# Fitting a helical minibinder to a DinB family protein

The target, a DinB family protein from Paludibaculum: MTAKNTEKQAIAVILTNRLAESGEKLAALAREYPEGKFETVPAAGTRTFGDVLRHVAFWNLYLAETVRGKKADGSANELPKSQYGTKTLAIRGLTESTSDAVAALRDLNGGLDAEKAAQAQGIVEHICEHYGQLAVYARLAGVVPPASRS

The starting binder, 71 residues long: NNYAYALDDELFVRGARKLVDRYAPYMSISFLRKLIRLLEEVLKNSKSPRTRKEARELIREIRKIIEEKEQ

In silico complex, binder last:
């Protein structure tokens, strides 16, 4: 095993852990959010809380496909509400898609090239940006996210 | 796990910034004032100078937007 392969394995572990942690943190926030507000908007033109989860989950699956060398299709942009339309189903979509993306990264076993690393980092950023959005929704609804309690 | 709490406030402030930048024309004055109150809570609780600076800047911008809407 060369020094470059060991560095690729370290980067893959770091990105995989960040993906898992960010997904788990978002799911924990989602569990605290009121079911009755899941499908309403806080302001006109915004996504609902549920739509944001379906959107994040979609792109987690997109990453899993691209990391596995498949040709992913981004046109849907969100998981279908017909299949993920409740709080429980949207959160399941998030947690399962996160696990799938984590599994895809772990299965590379050090085969992470620069393009896949950039895509993985982009999805971690995507989760974190939407976590920030949903933290706003939560605070507007009077919910203190578990990680923000002091 | 104090680092996790500091990151949460930072992500909240940045999330609020993006929502305001994108959706401010559709936001009511009442909604914007509620955002200010939430950002003021960050100023009371956050120990991060960067997060506090970003929150103050966003409050200032939101107040300007409210003034424009009241005209």
């Amino acid at each position: 095993m060369t020094a470059k392969n060991t560095e690729k394995q370290a980067i893959a572990v770091i990105l995989t852990n960040r993906l898992a942690e960010s997904g788990e943190k978002l799911a924990a926030l989602a569990r605290e959010y009121p079911e009755g507000k899941f499908e309403t908007v806080p302001a006109a033109g915004t996504r609902t809380f549920g739509d944001v989860l379906r959107h994040v989950a979609f792109w987690n699956l997109y990453l899993a496909e691209t990391v596995r060398g498949k040709k992913a299709d981004g046109s849907a942009n969100e998981l279908p509400k017909s299949q993920y339309g409740t709080k429980t189903l949207a959160i399941r979509g998030l947690t399962e898609s996160t696990s799938d993306a984590v599994a895809a990264l772990r299965d590379l076993n050090g085969g992470l090239d620069a393009e896949k690393a950039a895509q993985a980092q982009g999805i971690v950023e995507h989760i974190c940006e939407h976590y920030g959005q949903l933290a706003v929704y939560a605070r507007l609804a009077g919910v203190v996210p578990p990680a923000s309690r002091s | 796990n104090n680092y996790a709490y500091a990151l949460d406030d930072e992500l909240f402030v940045r999330g609020a910034r993006k929502l305001v930048d994108r959706y401010a024309p559709y936001m009511s004055i009442s909604f914007l004032r509620k955002l200010i109150r939430l950002l003021e809570e960050v100023l009371k609780n956050s120990k991060s100078p960067r997060t506090r600076k970003e929150a103050r800047e966003l409050i200032r911008e939101i107040r300007k937007i409210i003034e424009e809407k009241e005209q």

The site centres on a helical stretch of the target bearing Y131, G132, Q133, A135, V136, R139 and L140. Target K25, A147 and S148 lie toward one end, and the P42 to T46 loop toward the other. The binder lays its first helix along this surface, while its second gathers around target L140.

All structures and effects on binding here are computed predictions, not measurements. Each step applies swaps to the reference, meaning the best design so far. Swaps always name binder residues.

## The first helix and the central surface

Q: Is predicted binding diminished in the N1->S + D9->L variant?

A: No, it is enhanced, and this becomes the reference. Binder position 1 has no lasting contact either way. D9 forms a salt bridge with target R139, whereas L9 only grazes target R139 and S148. Neighbouring binder D8 now pairs with that arginine instead of target K25, so a second acid here may be unnecessary.

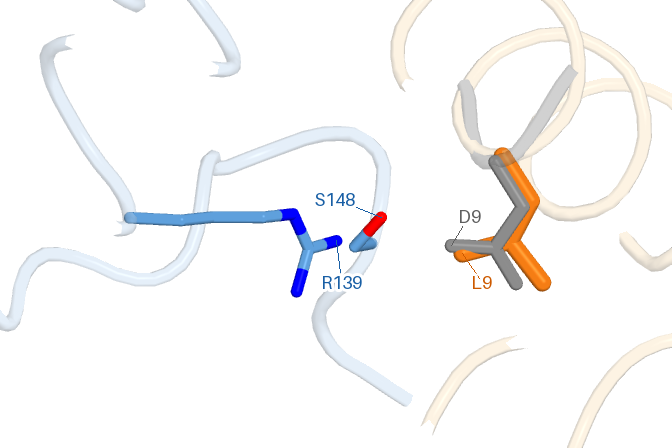
D9->L beside target R139 and S148, with the old side chain gray, the new one orange and target residues blue. Here and below, any dashes link polar atoms that lie close in one sampled model; only those that persist from model to model count as bonds in the text.

Q: Is the D8->Y + L11->Q variant predicted to bind less or more avidly than the reference?

A: Far less avidly, so the reference stands. Binder D8 hydrogen-bonds to target Y131 and S148 and pairs with target R139. Tyrosine trades those polar links for packing against target A135, P145 and S148. Binder Q11 keeps leucine's contact with target Y131, loses C128 and hydrogen-bonds to target K25. Losing the aspartate's network is a plausible cause, though the swaps are not separated.

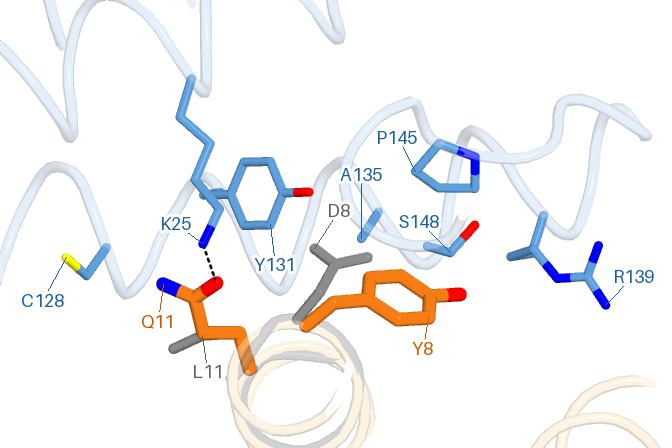
D8->Y + L11->Q among target K25, Y131, R139 and S148.

Q: True or false: with A4->I + G15->Q, modelled binding falls short of the reference.

A: True, by a wide margin. In the reference, binder A4 brushes target A147, and G15 lies lightly against target G132, Q133 and V136. The variant cannot be placed reliably, so its contacts are unknown. Glycine has no side chain, and may be what lets the helices approach closely.

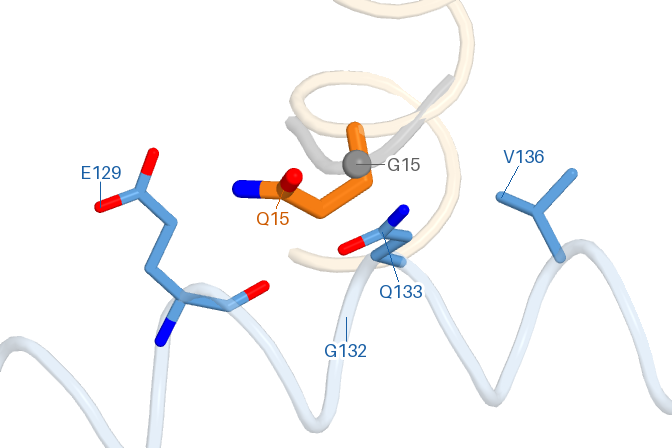
G15->Q facing target E129, G132, Q133 and V136.

Q: Might D8->H + F12->Y + L19->S + Y26->R be expected to bind more poorly?

A: Yes, much poorer binding is expected. These swaps alter the polar network of binder D8, along with the packing of F12 on target A135, V136 and R139, of L19 on target Q133 and V136, and of Y26 on target A44. No dependable arrangement emerges, and no single swap can be blamed.

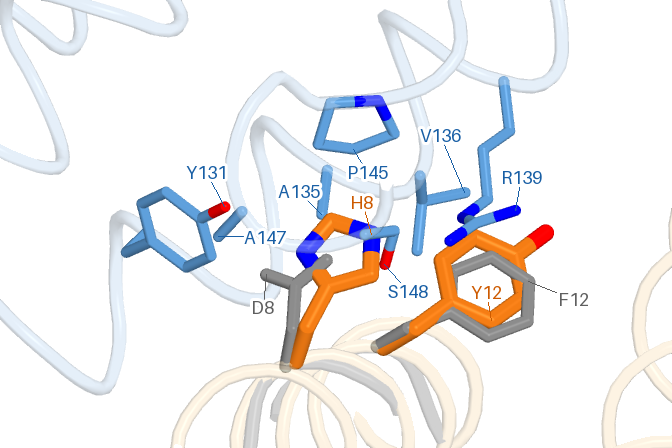
D8->H + F12->Y, overlaid on the reference pose, near target Y131, V136, R139 and S148.

## Along the first helix and across to target L140

Q: Does Y5->I + Y26->G diminish predicted binding?

A: No, it enhances it, and both swaps carry forward. Binder I5 keeps tyrosine's contact with target S148 and adds S150. G26 only skims target A44, where tyrosine packs, and binder F31 leaves target P42. Large rings therefore seem dispensable at these two ends of the helix, although either swap could supply the gain.

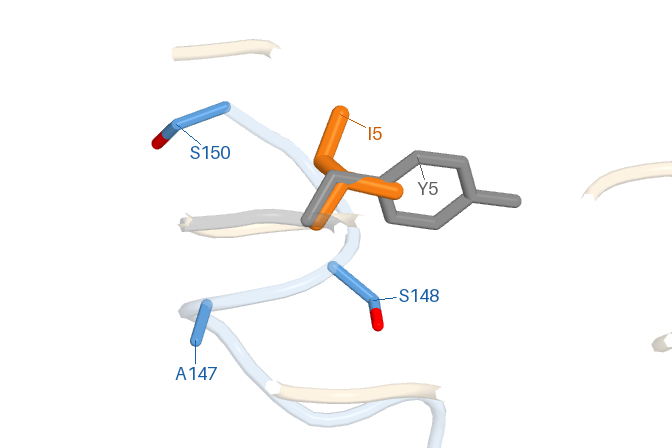
Y5->I beside target A147, S148 and S150.

Q: Should F12->L + L19->Q bind less or more avidly than the new reference?

A: Far less avidly, by prediction. In the reference, binder F12 covers target A135, V136 and R139, while L19 covers target Q133, V136 and Y137. The variant has no trustworthy placement. Shrinking one side chain and making the other polar probably weakens their shared hydrophobic cover over the valine.

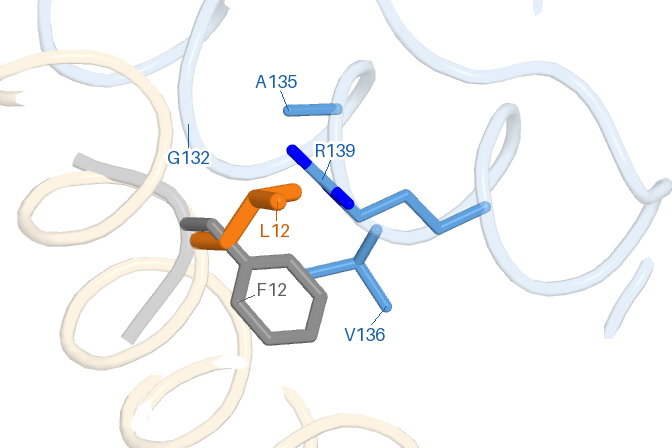
F12->L, overlaid on the reference pose, with target G132, A135, V136 and R139.

Q: True or false: with A4->L + L9->A + K34->R + L35->F, the binder is no longer predicted to match the reference.

A: True, it should bind much less well. Binder positions 4 and 9 lose their faint contacts, and D8 loses its salt bridge to target R139. Positions 34 and 35 stay on target L140, with R34 adding a hydrogen bond to its backbone and F35 also reaching target V136. Those additions apparently cannot offset the costs, which might include crowding by the ring.

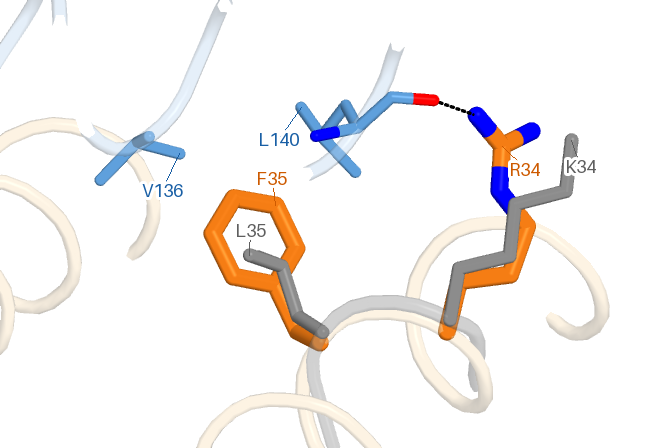
L35->F + K34->R around target V136 and L140.

Q: Would we expect poorer binding from I5->F + L9->S + L11->E + K34->E?

A: Yes, far poorer binding is expected. Binder E11 stays on target Y131 and gains a salt bridge to target K25, and E34 still rests on target L140. However, F5 merely brushes target S148, where isoleucine packs on both S148 and S150, and S9 has no lasting contact. The new charge pair may be poor compensation for lost hydrophobic surface.

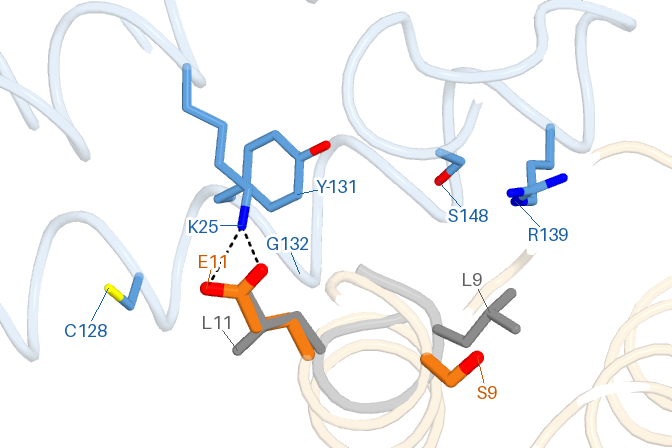
L11->E + L9->S with target K25, Y131, R139 and S148.

## The margins of the interface

Q: Is computed binding diminished by P25->E + P49->E?

A: No, it is about the same, and the reference is kept. These binder positions, in the first and third helices, make no sustained target contact as either proline or glutamate, which fits the lack of effect.

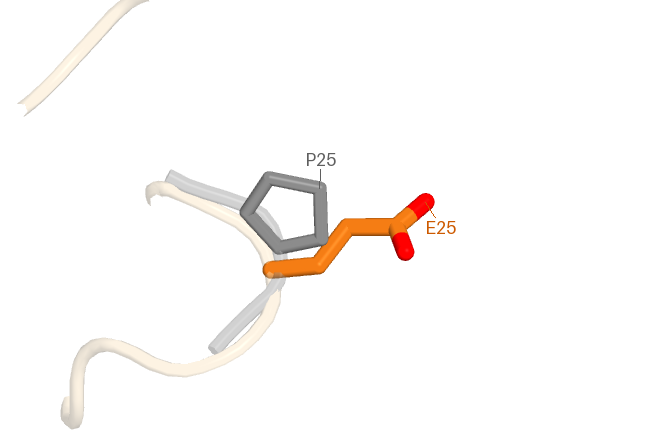
P25->E on the binder, with no target residue near enough to draw.

Q: Is N2->S + I5->F + K18->G + G26->Y predicted to bind less or more avidly?

A: Less avidly. Binder position 2 stays out of contact. F5 holds target S148 but loses S150, and G18 gives up lysine's packing and salt bridge with target E129. Restoring binder Y26 recovers packing on target A44, and F31 meets target P42 again, evidently without making up the difference. A glycine in mid-helix could also loosen the binder itself.

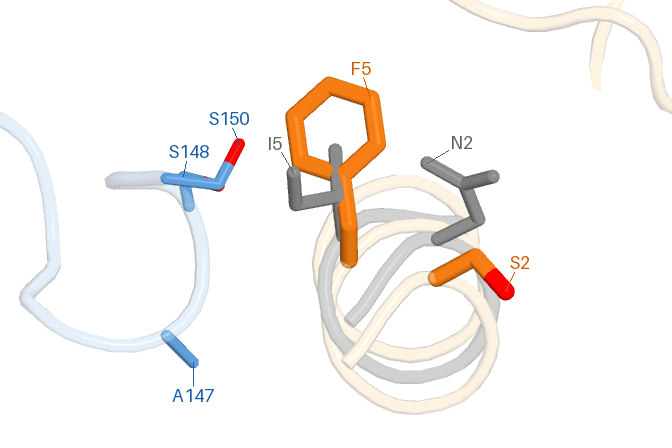
I5->F + N2->S, shown with target A147, S148 and S150.

## Around target G132 and Q133

Q: True or false: G15->Q + Y23->H lowers predicted binding.

A: True, and greatly. Binder H23 lies on target G45 and T46, as tyrosine does. Q15 turns glycine's light touch into packing on target G132 and Q133 and a hydrogen bond to target E129. Yet binder D8 loses its links to target Y131 and R139, while L11 picks up target G132 and F31 picks up target P42. This suggests that the added bulk shifts the helix.

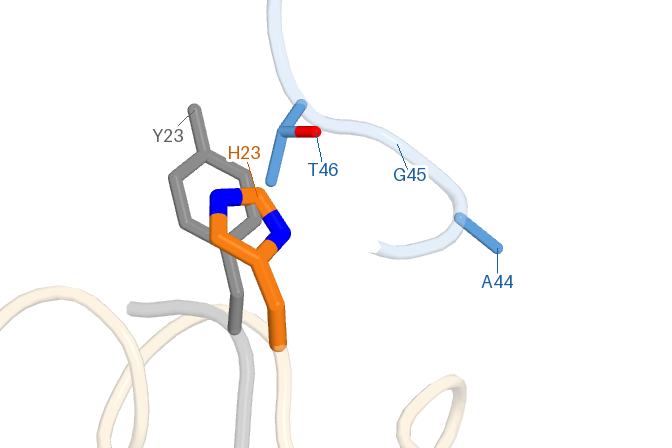
Y23->H against target A44, G45 and T46.

Q: Might G15->Y + L35->M bind more poorly?

A: Yes, far more poorly in the prediction. Binder Y15 packs against target G132 and Q133 and hydrogen-bonds to the latter, but D8 loses target R139 and A147, and F12 loses target A135. M35 only grazes target V136 and L140, loosening leucine's contact with L140. Again, a large residue at position 15 appears to gain local contacts at its neighbours' expense.

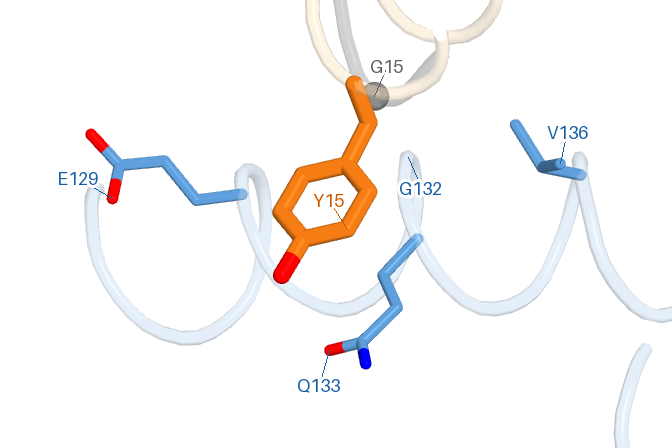
G15->Y opposite target E129, G132, Q133 and V136.

Q: Is predicted binding diminished in the L7->Y + K18->M + F31->I + E67->A variant?

A: No, it is enhanced, and this is the new reference. Binder Y7 brushes target R18, K25 and C128, where leucine reaches only K25. M18 exchanges the salt bridge with target E129 for packing on Q133, a job suited to a flexible nonpolar chain. I31 keeps target L140 but leaves A43, and position 67 stays out of contact.

Binder D8 also switches from target R139 back to target K25, so losing that arginine pairing is unlikely to explain the earlier setbacks alone. No individual swap can claim this gain.

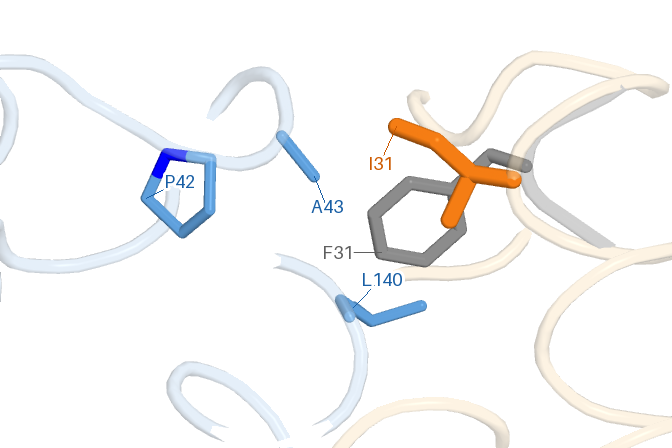
F31->I near target P42, A43 and L140.

## The patches around target Y131 and L140

Q: Should L11->R + L35->G bind less or more avidly than this reference?

A: Less avidly, as modelled. Binder R11 keeps target Y131 and adds C128, and D8 gains packing on target S148. G35, however, scarcely reaches target L140. Removing leucine's hydrophobic bulk is a likely cost, and a positive charge near target K25 could be another.

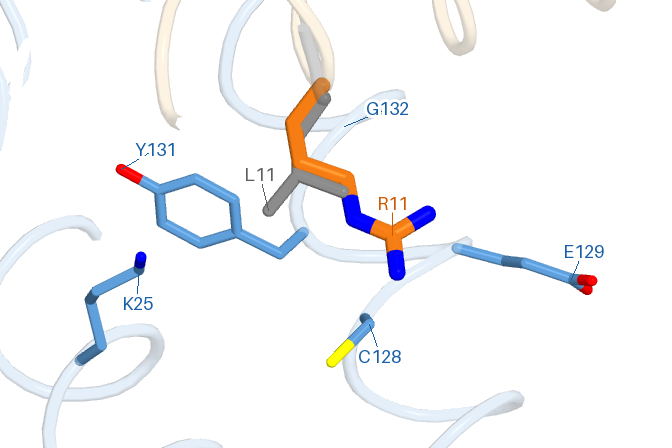
L11->R among target K25, C128 and Y131.

Q: True or false: with M27->E + L35->M, the binder is expected to fall behind the reference.

A: True, it should bind far less well. In the reference, M27 in the binder's loop rests on target A43, and L35 on target L140. The variant's position is too uncertain to read contacts from. A charge facing alanine may be unwelcome, and methionine may fit less snugly than branched leucine.

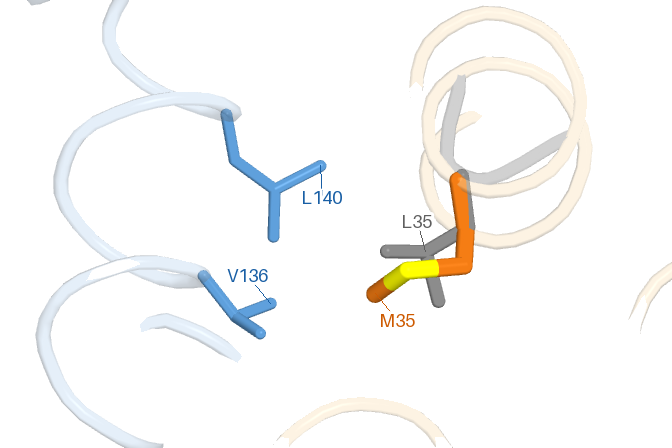
L35->M, overlaid on the reference pose, beside target V136 and L140.

Q: Might D8->E + F12->Y be expected to bind more poorly?

A: Yes, poorer binding is expected. Binder E8 retains the salt bridge to target K25 and the hydrogen bond to target Y131, but loses the one to S148. Y12 covers target A135, V136 and R139, just as phenylalanine does. The longer acid may fit less precisely, or the added hydroxyl may suit this largely nonpolar patch poorly.

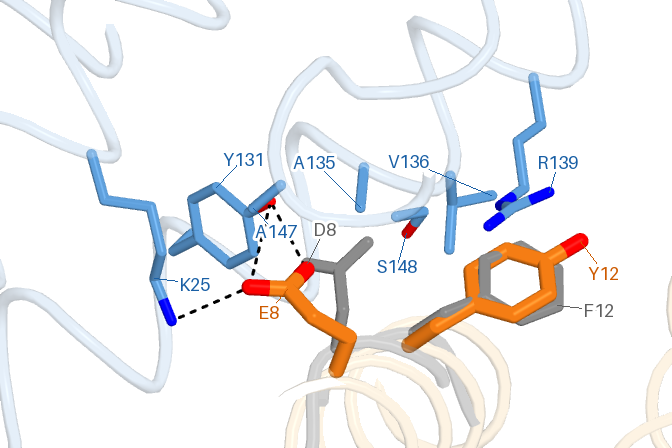
D8->E + F12->Y with target K25, Y131, V136, R139 and S148.

Q: Does G26->S + K34->R diminish computed binding?

A: No, it is roughly unchanged, and the reference stays. Binder S26 turns glycine's light contact into packing and a hydrogen bond to the backbone of target A44. R34 stays on target L140 and bonds to its backbone too. Such bonds may gain little over bonds to water. The result also suggests that K34->R is not the main liability in the earlier step that includes it.

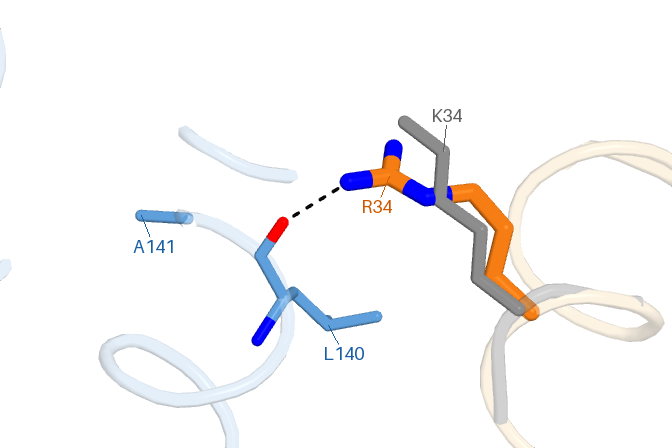
K34->R beside target L140 and A141.

Q: Is L11->Y + A16->Y predicted to bind less or more avidly?

A: Far less avidly, so neither swap is kept. Binder position 11 moves from target Y131 to C128, and Y16 presses on target V136, which alanine only skims. Binder R22 gains a salt bridge to target E129, but L19 loses target Q133 and I31 loses target L140. The two rings plausibly push the binder out of register.

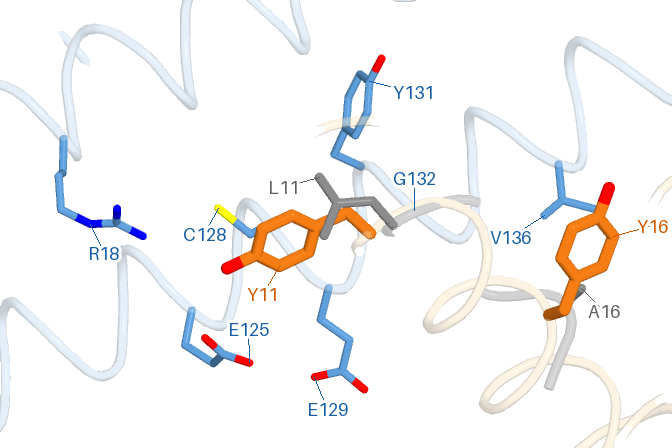
L11->Y + A16->Y near target C128, E129, Y131 and V136.

## What this target wants from a binder

The best design overall: SNYAIAYDLELFVRGARMLVDRYAPGMSISILRKLIRLLEEVLKNSKSPRTRKEARELIREIRKIIAEKEQ

It carries N1->S + Y5->I + L7->Y + D9->L + K18->M + Y26->G + F31->I + E67->A, and is predicted to bind far better than the start, with a confidently modelled interface.

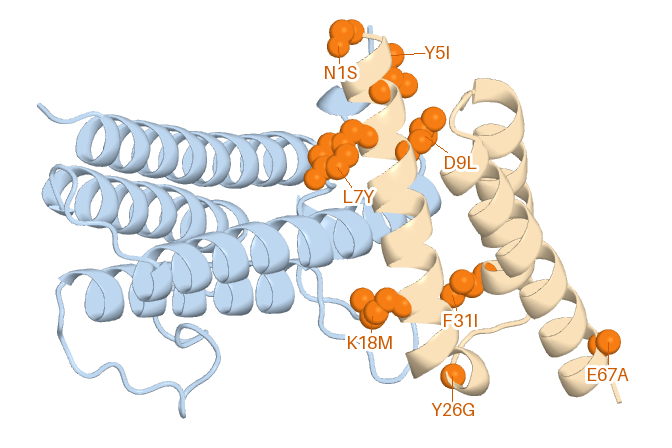
The whole final complex, with the target pale blue, the binder pale orange and side chains that differ from the start as orange spheres.

The predictions favor a short acid at binder position 8, linking target K25, Y131 and S148, followed by a hydrophobic stripe. Binder L11 sits on target Y131, F12 and L19 share target V136, and M18 meets target Q133. Binder Y23 and M27 cover the target loop from A43 to T46, while I31, K34, L35 and L38 surround target L140. At the edges, the favored designs use isoleucine at position 5, leucine at 9 and a small residue at 26.

They disfavor bulk at binder position 15, and possibly 16, polar residues at 19, and the replacements tried for D8, L11, F12 and L35. Since swaps always come in groups, each of these preferences is an inference. Across the steps, preserving the close fit of the helices serves predicted binding better than adding a hydrogen bond or salt bridge.